Biochemist: The target is arsenate reductase from Alteromonadales, and the sequence shown may be one domain of it. The binder is a nanobody. Both chains are numbered sequentially from the first residue shown.

Target: MTTLYGIKNCDTIKKARKWLEQHNIPFTFHDYRTDGLDTAWLAERIDELGIEALVNKRGTTYRQLGEAQKVAIENQNKQETLELLIAMPAMIKRPLLRYQDKSYLGFKADQYASLFNAN
Starting nanobody: QVQLQESGGGLVQPGGSLRLSCAASGLTVSIHLIGWFRQAPGKEREFVAMINGFRGTTDYADSVKGRFTISRDNGKNTVYLQMDSLKPEDTAVYYCAAGPADTEGYRLEKEYLSWGQGTQVTVSS

Folding the sequences together gives this model.
């Protein structure tokens, strides 16, 4: 099962969806804002990928956080980071591809080609 | 587990006031989008008010502007809806709802992923 996670109307999401469609890869798209964001699922992604890899620090949402919230993320406080990401999914790096029980962050066409052609 | 529990509903005469409370657990109201919706008998559920904790914004349906005020108490993790100058057309079940704070669609039910059970407000003489 192939699932692409992110936020609808994001440029990198559109590129990833277009690539999968053009290469006839069946997939489901999961929009964090409208399809839900399960706390246990996200906690597993933090365990798998780490807070540093998973958190998008370059967007306006991260920059608008209070100092204590930024410190909690920098200190890798799992519980507070979970709460912040649930409340503001724009801080989850996107797309997140789930394929064969593994997660992949970001969209690069050569990476996707390697993942799906090798199978 | 996210839980939202409304309270403060009841029977009130036209022109009266009520204060609804939405106590939250499993999420932090100060960083979430919290909305109030209502459903009158035979009508679709409609947007009433929202408070966006992260963006620091509020908004109201035109029908309640100037009469209703949304606020929060972060220490109690609770959102309030102060309803003044109540009219018979305000009679409805009022629902508290929560969703992601980084949405633009806060008037749409689908943007809210957690809902309370509702509290009845009846405005009648």

Every structure here, and the direction in which each mutation shifts binding, comes from computation; no experiment has confirmed any of it.

The first mutant is I31V/D102N. Ile31 sits in CDR1 and Asp102 in CDR3. What happens when the two change together?

Structural biologist: Predicted affinity falls sharply, so the starting design remains the incumbent. In that design, the binder's Ile31 lies against the target's Glu83, Leu84 and Ala87. Asp102 does several jobs: it forms a salt bridge with the target's Arg33, its backbone hydrogen-bonds to that same residue, and its side chain touches Met88 and hydrogen-bonds to the backbone of Ala90. The model can't place either new residue reliably, so there are no new contacts to compare. Asparagine has no negative charge to pair with Arg33, which is a likely part of the loss, but the two mutations aren't separated here.

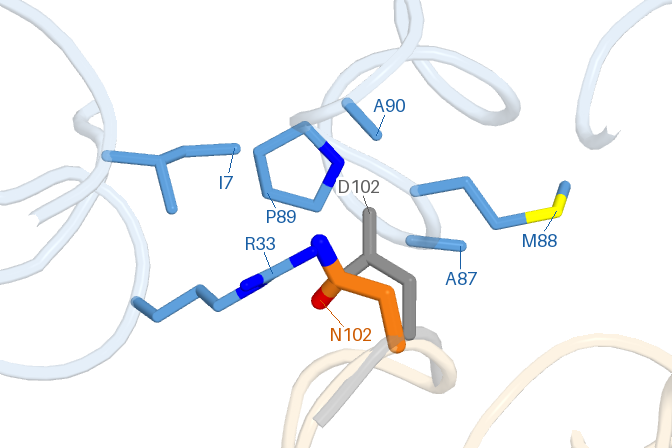
Close-up of D102N laid onto the earlier design's pose, with the old side chain gray, the new one orange and the target's residues, including Arg33, Met88 and Ala90, blue. Dashes in these pictures mark polar contacts in a single prediction; a bond that most other predictions lack is treated as absent in the text.

Biochemist: Next, L113F, in CDR3. Leu113 is only lightly in contact with the target's Tyr32, Arg33, Thr34 and Gly36. What does a large aromatic ring do there?

Structural biologist: It underperforms in silico, and the starting design stays in place. The phenylalanine has no dependable modelled position, so the contacts can't say why. One inference is that the spot has little room or use for a bulky, nonpolar ring.

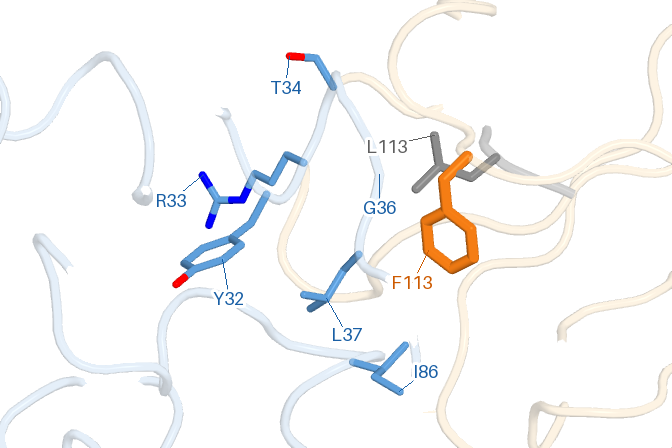
Close-up of L113F, with the target's Tyr32, Arg33, Thr34 and Gly36 among the residues drawn.

Biochemist: Now H32F, in CDR1. His32 rests on the target's Ala87 and nothing else. How does phenylalanine compare?

Structural biologist: It comes out far ahead in the prediction, and H32F becomes the incumbent. The binder's Phe32 still covers Ala87 but now also reaches the target's Glu83 and Ile86. Nearby, the binder's Thr28 gains hydrogen bonds to Glu83 through both its backbone and its side chain, and Lys110 settles against Thr34. A plausible reason is that a nonpolar ring suits the hydrophobic Ile86 and Ala87 better than histidine's polar one.

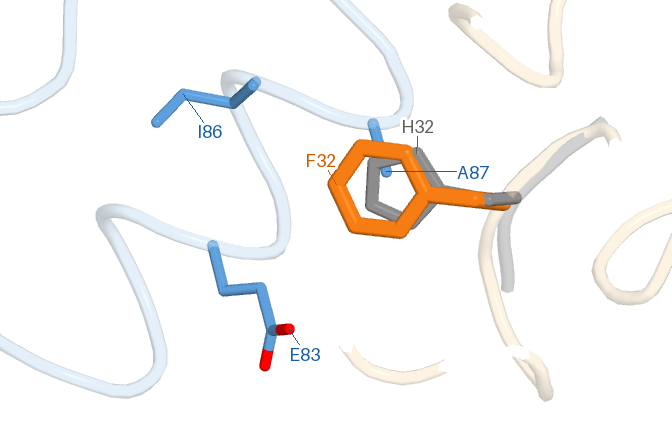
Close-up of H32F, with the target's Glu83, Ile86 and Ala87.

Biochemist: Back to position 113 with L113H. In the current incumbent, Leu113 packs against the target's Thr34 and Gly36. What does histidine change?

Structural biologist: The modelled interaction gets stronger, and this mutant takes over as incumbent. The binder's His113 keeps both contacts, adds Asp35, and hydrogen-bonds through its side chain to the backbone of the target's Arg33. Leucine's side chain can't hydrogen-bond at all, so that added polar contact probably helps.

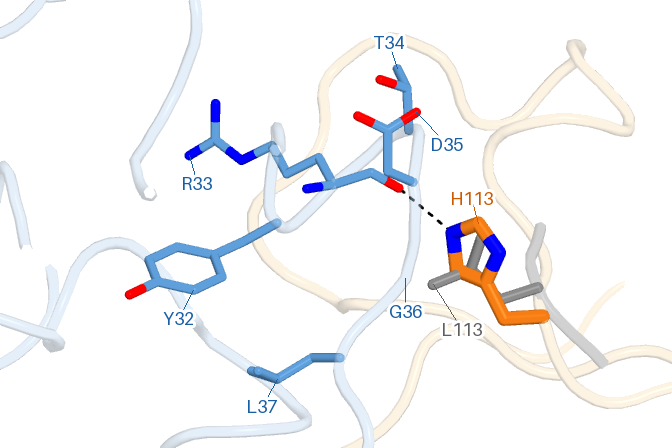
Close-up of L113H, with the target's Arg33, Thr34, Asp35 and Gly36 among the residues drawn.

Biochemist: Then A101G/D102G, which puts two adjacent glycines in CDR3. Ala101 shares a backbone-to-backbone hydrogen bond with the target's Ala87, and Asp102 still has its salt bridge to Arg33. What follows?

Structural biologist: The predicted effect is strongly negative, and the incumbent is unchanged. Neither glycine is placed with confidence. Glycine has no side chain with which to replace the aspartate's charge, and it also makes a loop more flexible; either could contribute. The pair changed together, so the share of each is unknown.

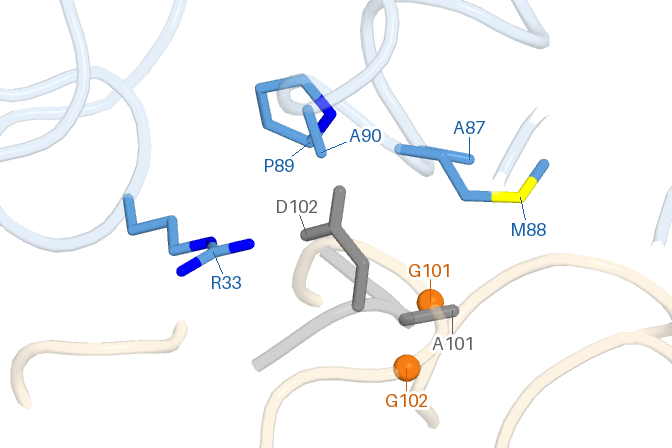
Close-up of D102G and A101G laid onto the earlier design's pose, with the target's Arg33, Ala87, Met88 and Ala90 among the residues drawn.

Biochemist: What about I31T/P100E? Ile31 is the CDR1 residue that packs on Glu83, Leu84 and Ala87 of the target. Pro100, in CDR3, lies against the target's Arg33 and Pro89.

Structural biologist: This one lands far behind the incumbent in the prediction and is dropped. Both new side chains lack a trustworthy position. Threonine is smaller and more polar than isoleucine, which may suit Leu84 and Ala87 less well. Glutamate could in principle attract Arg33, yet no such contact is modelled with confidence. Which mutation does more harm can't be told.

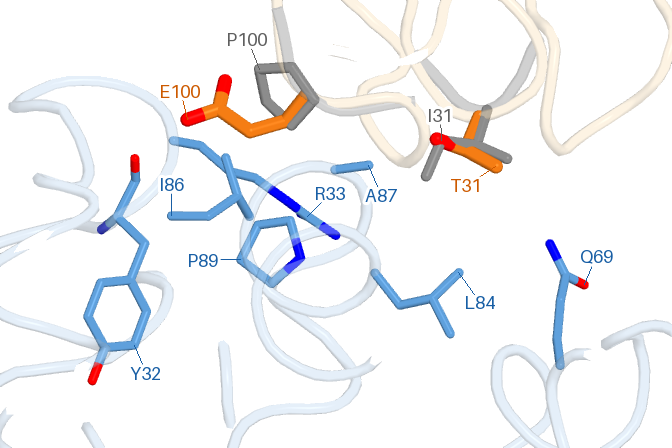
Close-up of P100E and I31T, with the target's Arg33, Leu84, Ala87 and Pro89 among the residues drawn.

Biochemist: P100I/E111S keeps position 100 nonpolar. Glu111, also in CDR3, makes only slight contact with the target's Arg33 and Thr34. Does this pair hold up?

Structural biologist: No, predicted affinity drops by a large margin, and the incumbent stands. The binder's Ile100 actually retains the contacts with Arg33 and Pro89, while Ser111 has no lasting contact with the target. The visible damage is at His113, which loses its hydrogen bond to the backbone of Arg33 and its packing on Thr34 and Gly36. Perhaps the altered loop no longer holds that histidine in place, though either mutation could be responsible.

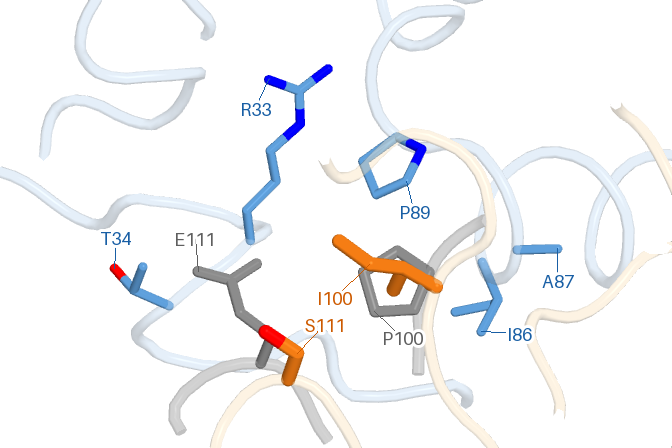
Close-up of P100I and E111S, with the target's Arg33, Thr34 and Pro89 among the residues drawn.

Biochemist: K110R swaps one positive charge for another in CDR3. Lys110 just grazes the target's Arg33 and Thr34. Does arginine make a difference?

Structural biologist: Essentially none in the prediction, so the incumbent is kept. The binder's Arg110 packs on the target's Thr34 and forms a salt bridge with Asp35, yet the new contact brings no predicted gain. Perhaps a charge pair at this spot adds little because water already satisfies both partners.

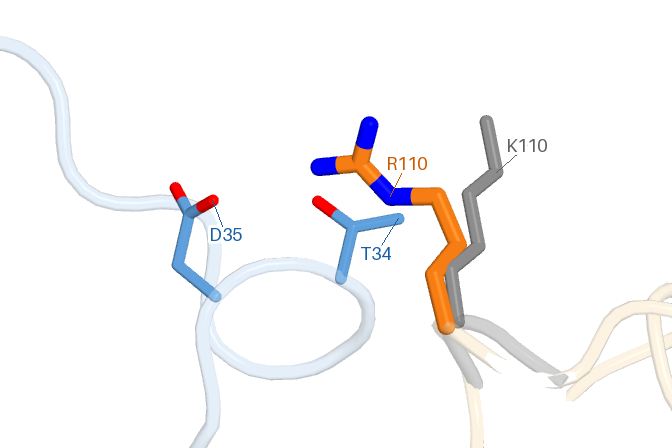
Close-up of K110R, with the target's Thr34 and Asp35.

Biochemist: P100Y tests position 100 by itself, with a large aromatic side chain in place of proline. What does the model say?

Structural biologist: The mutant falls far behind in silico, and proline stays. The binder's Tyr100 keeps the contacts with Arg33 and Pro89 and even adds a hydrogen bond to the backbone of the target's Tyr32. The losses are elsewhere: Phe32 no longer packs on Glu83, and His113 gives up its hydrogen bond to Arg33 and its packing on Thr34. The larger side chain probably disturbs its neighbours more than its own new contact repays.

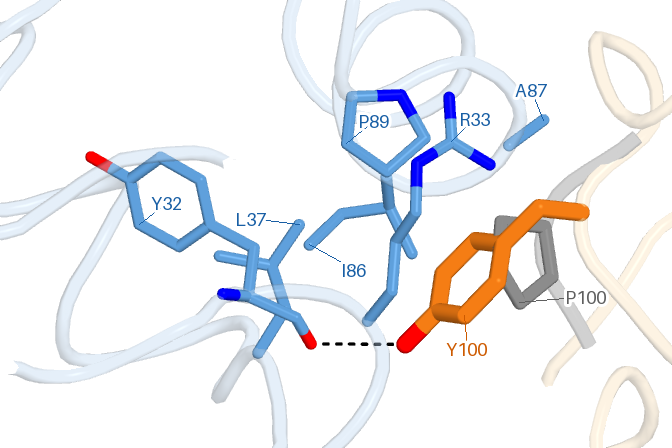
Close-up of P100Y, with the target's Tyr32, Arg33 and Pro89 among the residues drawn.

Biochemist: Now G26N/H113Y. Gly26, in CDR1, only brushes the target's Glu83. His113 is the CDR3 residue bound to the backbone of Arg33. Can tyrosine replace it?

Structural biologist: The modelled interaction weakens greatly, and the incumbent remains. The binder's Asn26 keeps no steady contact. Tyr113 hydrogen-bonds to the backbone of the target's Ile86 instead, abandoning Arg33, Thr34, Asp35 and Gly36. Tyrosine can hydrogen-bond, but its greater size may keep it from fitting where histidine does. G26N could share the blame.

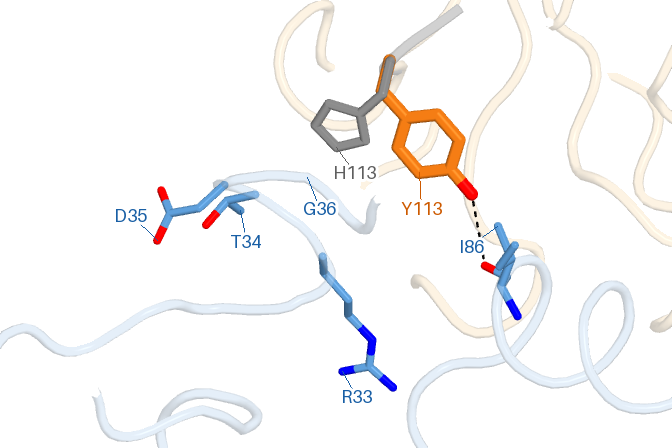
Close-up of H113Y, with the target's Arg33, Thr34, Asp35, Gly36 and Ile86.

Biochemist: A101S/E111Y changes two CDR3 positions. Ala101 has its backbone hydrogen bond with the target's Ala87, and Glu111 is the residue lightly touching Arg33 and Thr34.

Structural biologist: This pair outperforms in silico and becomes the incumbent. The binder's Ser101 keeps the backbone pairing and adds a side-chain hydrogen bond to the backbone of Ala87. Tyr111 now packs properly on Arg33 and Thr34, where an aromatic ring offers more surface than glutamate. Both changes look favorable, but the gain can't be divided between them.

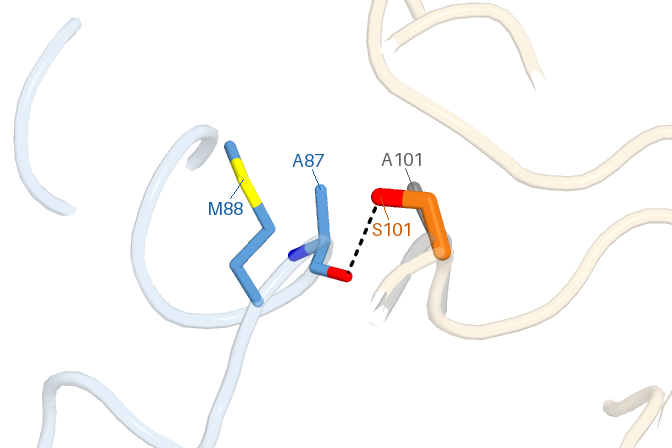
Close-up of A101S, with the target's Ala87 and Met88.

Biochemist: T28K, in CDR1, comes next. Thr28 hydrogen-bonds to the target's Glu83 through backbone and side chain. Would a positive charge serve better?

Structural biologist: The prediction shows no real change, so threonine is retained. The binder's Lys28 packs on Glu83 and forms a salt bridge with it, but the hydrogen bonds are gone. One kind of polar contact seems to have been traded for another of similar worth.

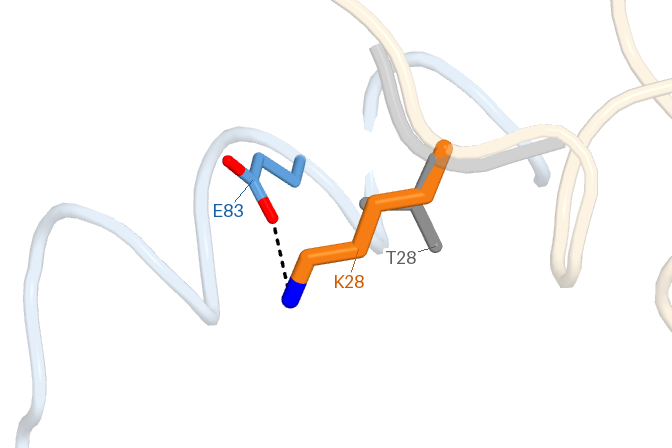
Close-up of T28K, with the target's Glu83.

Biochemist: D102S/Y111T puts small hydroxyl side chains at both CDR3 positions. Is that enough to hold the target's Arg33?

Structural biologist: Apparently not: predicted affinity falls steeply, and the incumbent holds. The binder's Ser102 and Thr111 each barely meet Arg33. The salt bridge, the contact with Met88 and the hydrogen bond to Ala90 all vanish. Ser101 also loses its side-chain hydrogen bond to Ala87, and His113 its packing on Thr34. Serine carries no charge to pair with Arg33, a likely factor, though Y111T may add to the loss.

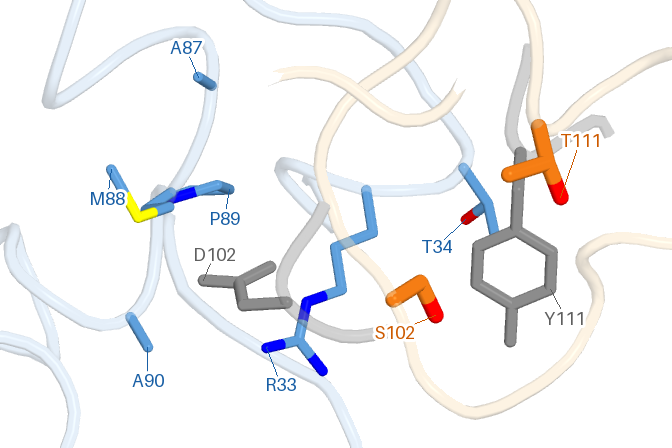
Close-up of D102S and Y111T, with the target's Arg33, Thr34, Met88 and Ala90 among the residues drawn.

Biochemist: L27I is a subtle one, trading one nonpolar CDR1 side chain for another of the same size beside the target's Glu83.

Structural biologist: It's level with the incumbent in the prediction and isn't carried forward. Leucine and isoleucine alike make only faint contact with Glu83, so there is little here for the swap to alter.

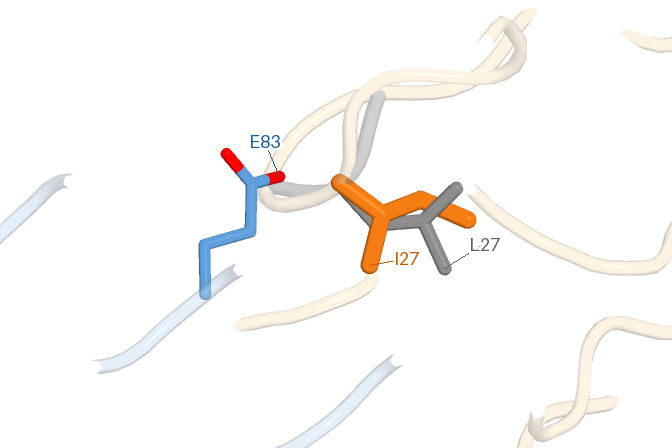
Close-up of L27I, with the target's Glu83.

Biochemist: And L27I/D102T, which adds threonine at position 102 to that same change?

Structural biologist: The predicted effect is severely negative, and the incumbent survives. Since L27I alone is neutral against this same incumbent, the loss points to D102T. The binder's Thr102 only skims Arg33, without the salt bridge or the links to Met88 and Ala90, and Ser101 again loses its side-chain hydrogen bond. The missing negative charge is the simplest explanation.

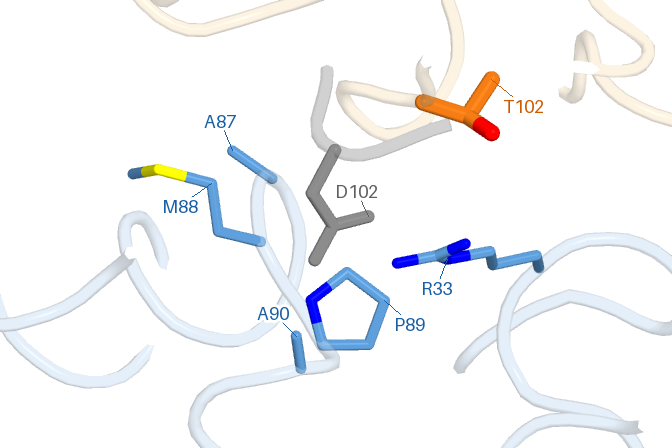
Close-up of D102T, with the target's Arg33, Ala87, Met88 and Ala90 among the residues drawn.

Biochemist: Which design stands as the overall best?

Structural biologist: The one carrying H32F, L113H, A101S and E111Y, predicted to bind far better than the start.

Final nanobody: QVQLQESGGGLVQPGGSLRLSCAASGLTVSIFLIGWFRQAPGKEREFVAMINGFRGTTDYADSVKGRFTISRDNGKNTVYLQMDSLKPEDTAVYYCAAGPSDTEGYRLEKYYHSWGQGTQVTVSS

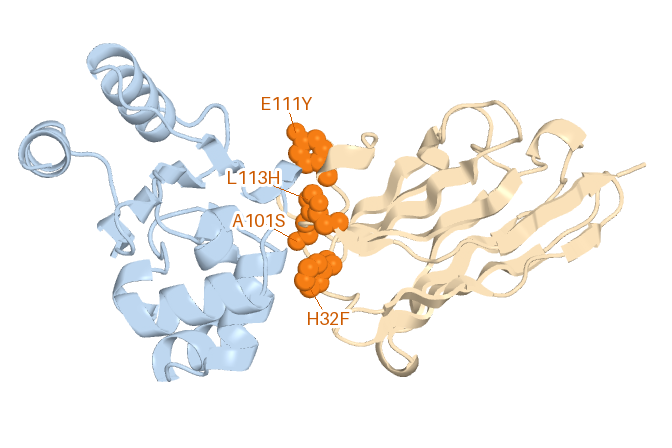
The whole final complex, with the target pale blue, the binder pale orange and the side chains that differ from the start shown as orange spheres.

Biochemist: So what does this target want from a binder?

Structural biologist: The predictions favor an aspartate at position 102 above all. Asparagine, glycine, serine and threonine all accompany large predicted losses there, and the threonine case is nearly isolated. The target's Arg33 appears to want a negative charge.

Position 100 favors a compact proline against Arg33 and Pro89. Tyrosine alone is predicted to be much worse; isoleucine and glutamate also fail, but in company. At 113, histidine is favored for reaching the backbone of Arg33, while bulkier rings are best avoided: phenylalanine loses by itself, tyrosine only alongside G26N.

In CDR1, a nonpolar aromatic at 32 suits Ile86 and Ala87. Isoleucine at 31 is worth keeping, though valine and threonine were tried only in pairs. Serine at 101 and tyrosine at 111 look helpful together, with their separate shares unknown. Positions 27, 28 and 110 tolerate the single swaps tried, and the new salt bridges at 28 and 110 bring no predicted gain. A new contact, then, is no promise of better binding, especially if it disturbs the residues around Arg33.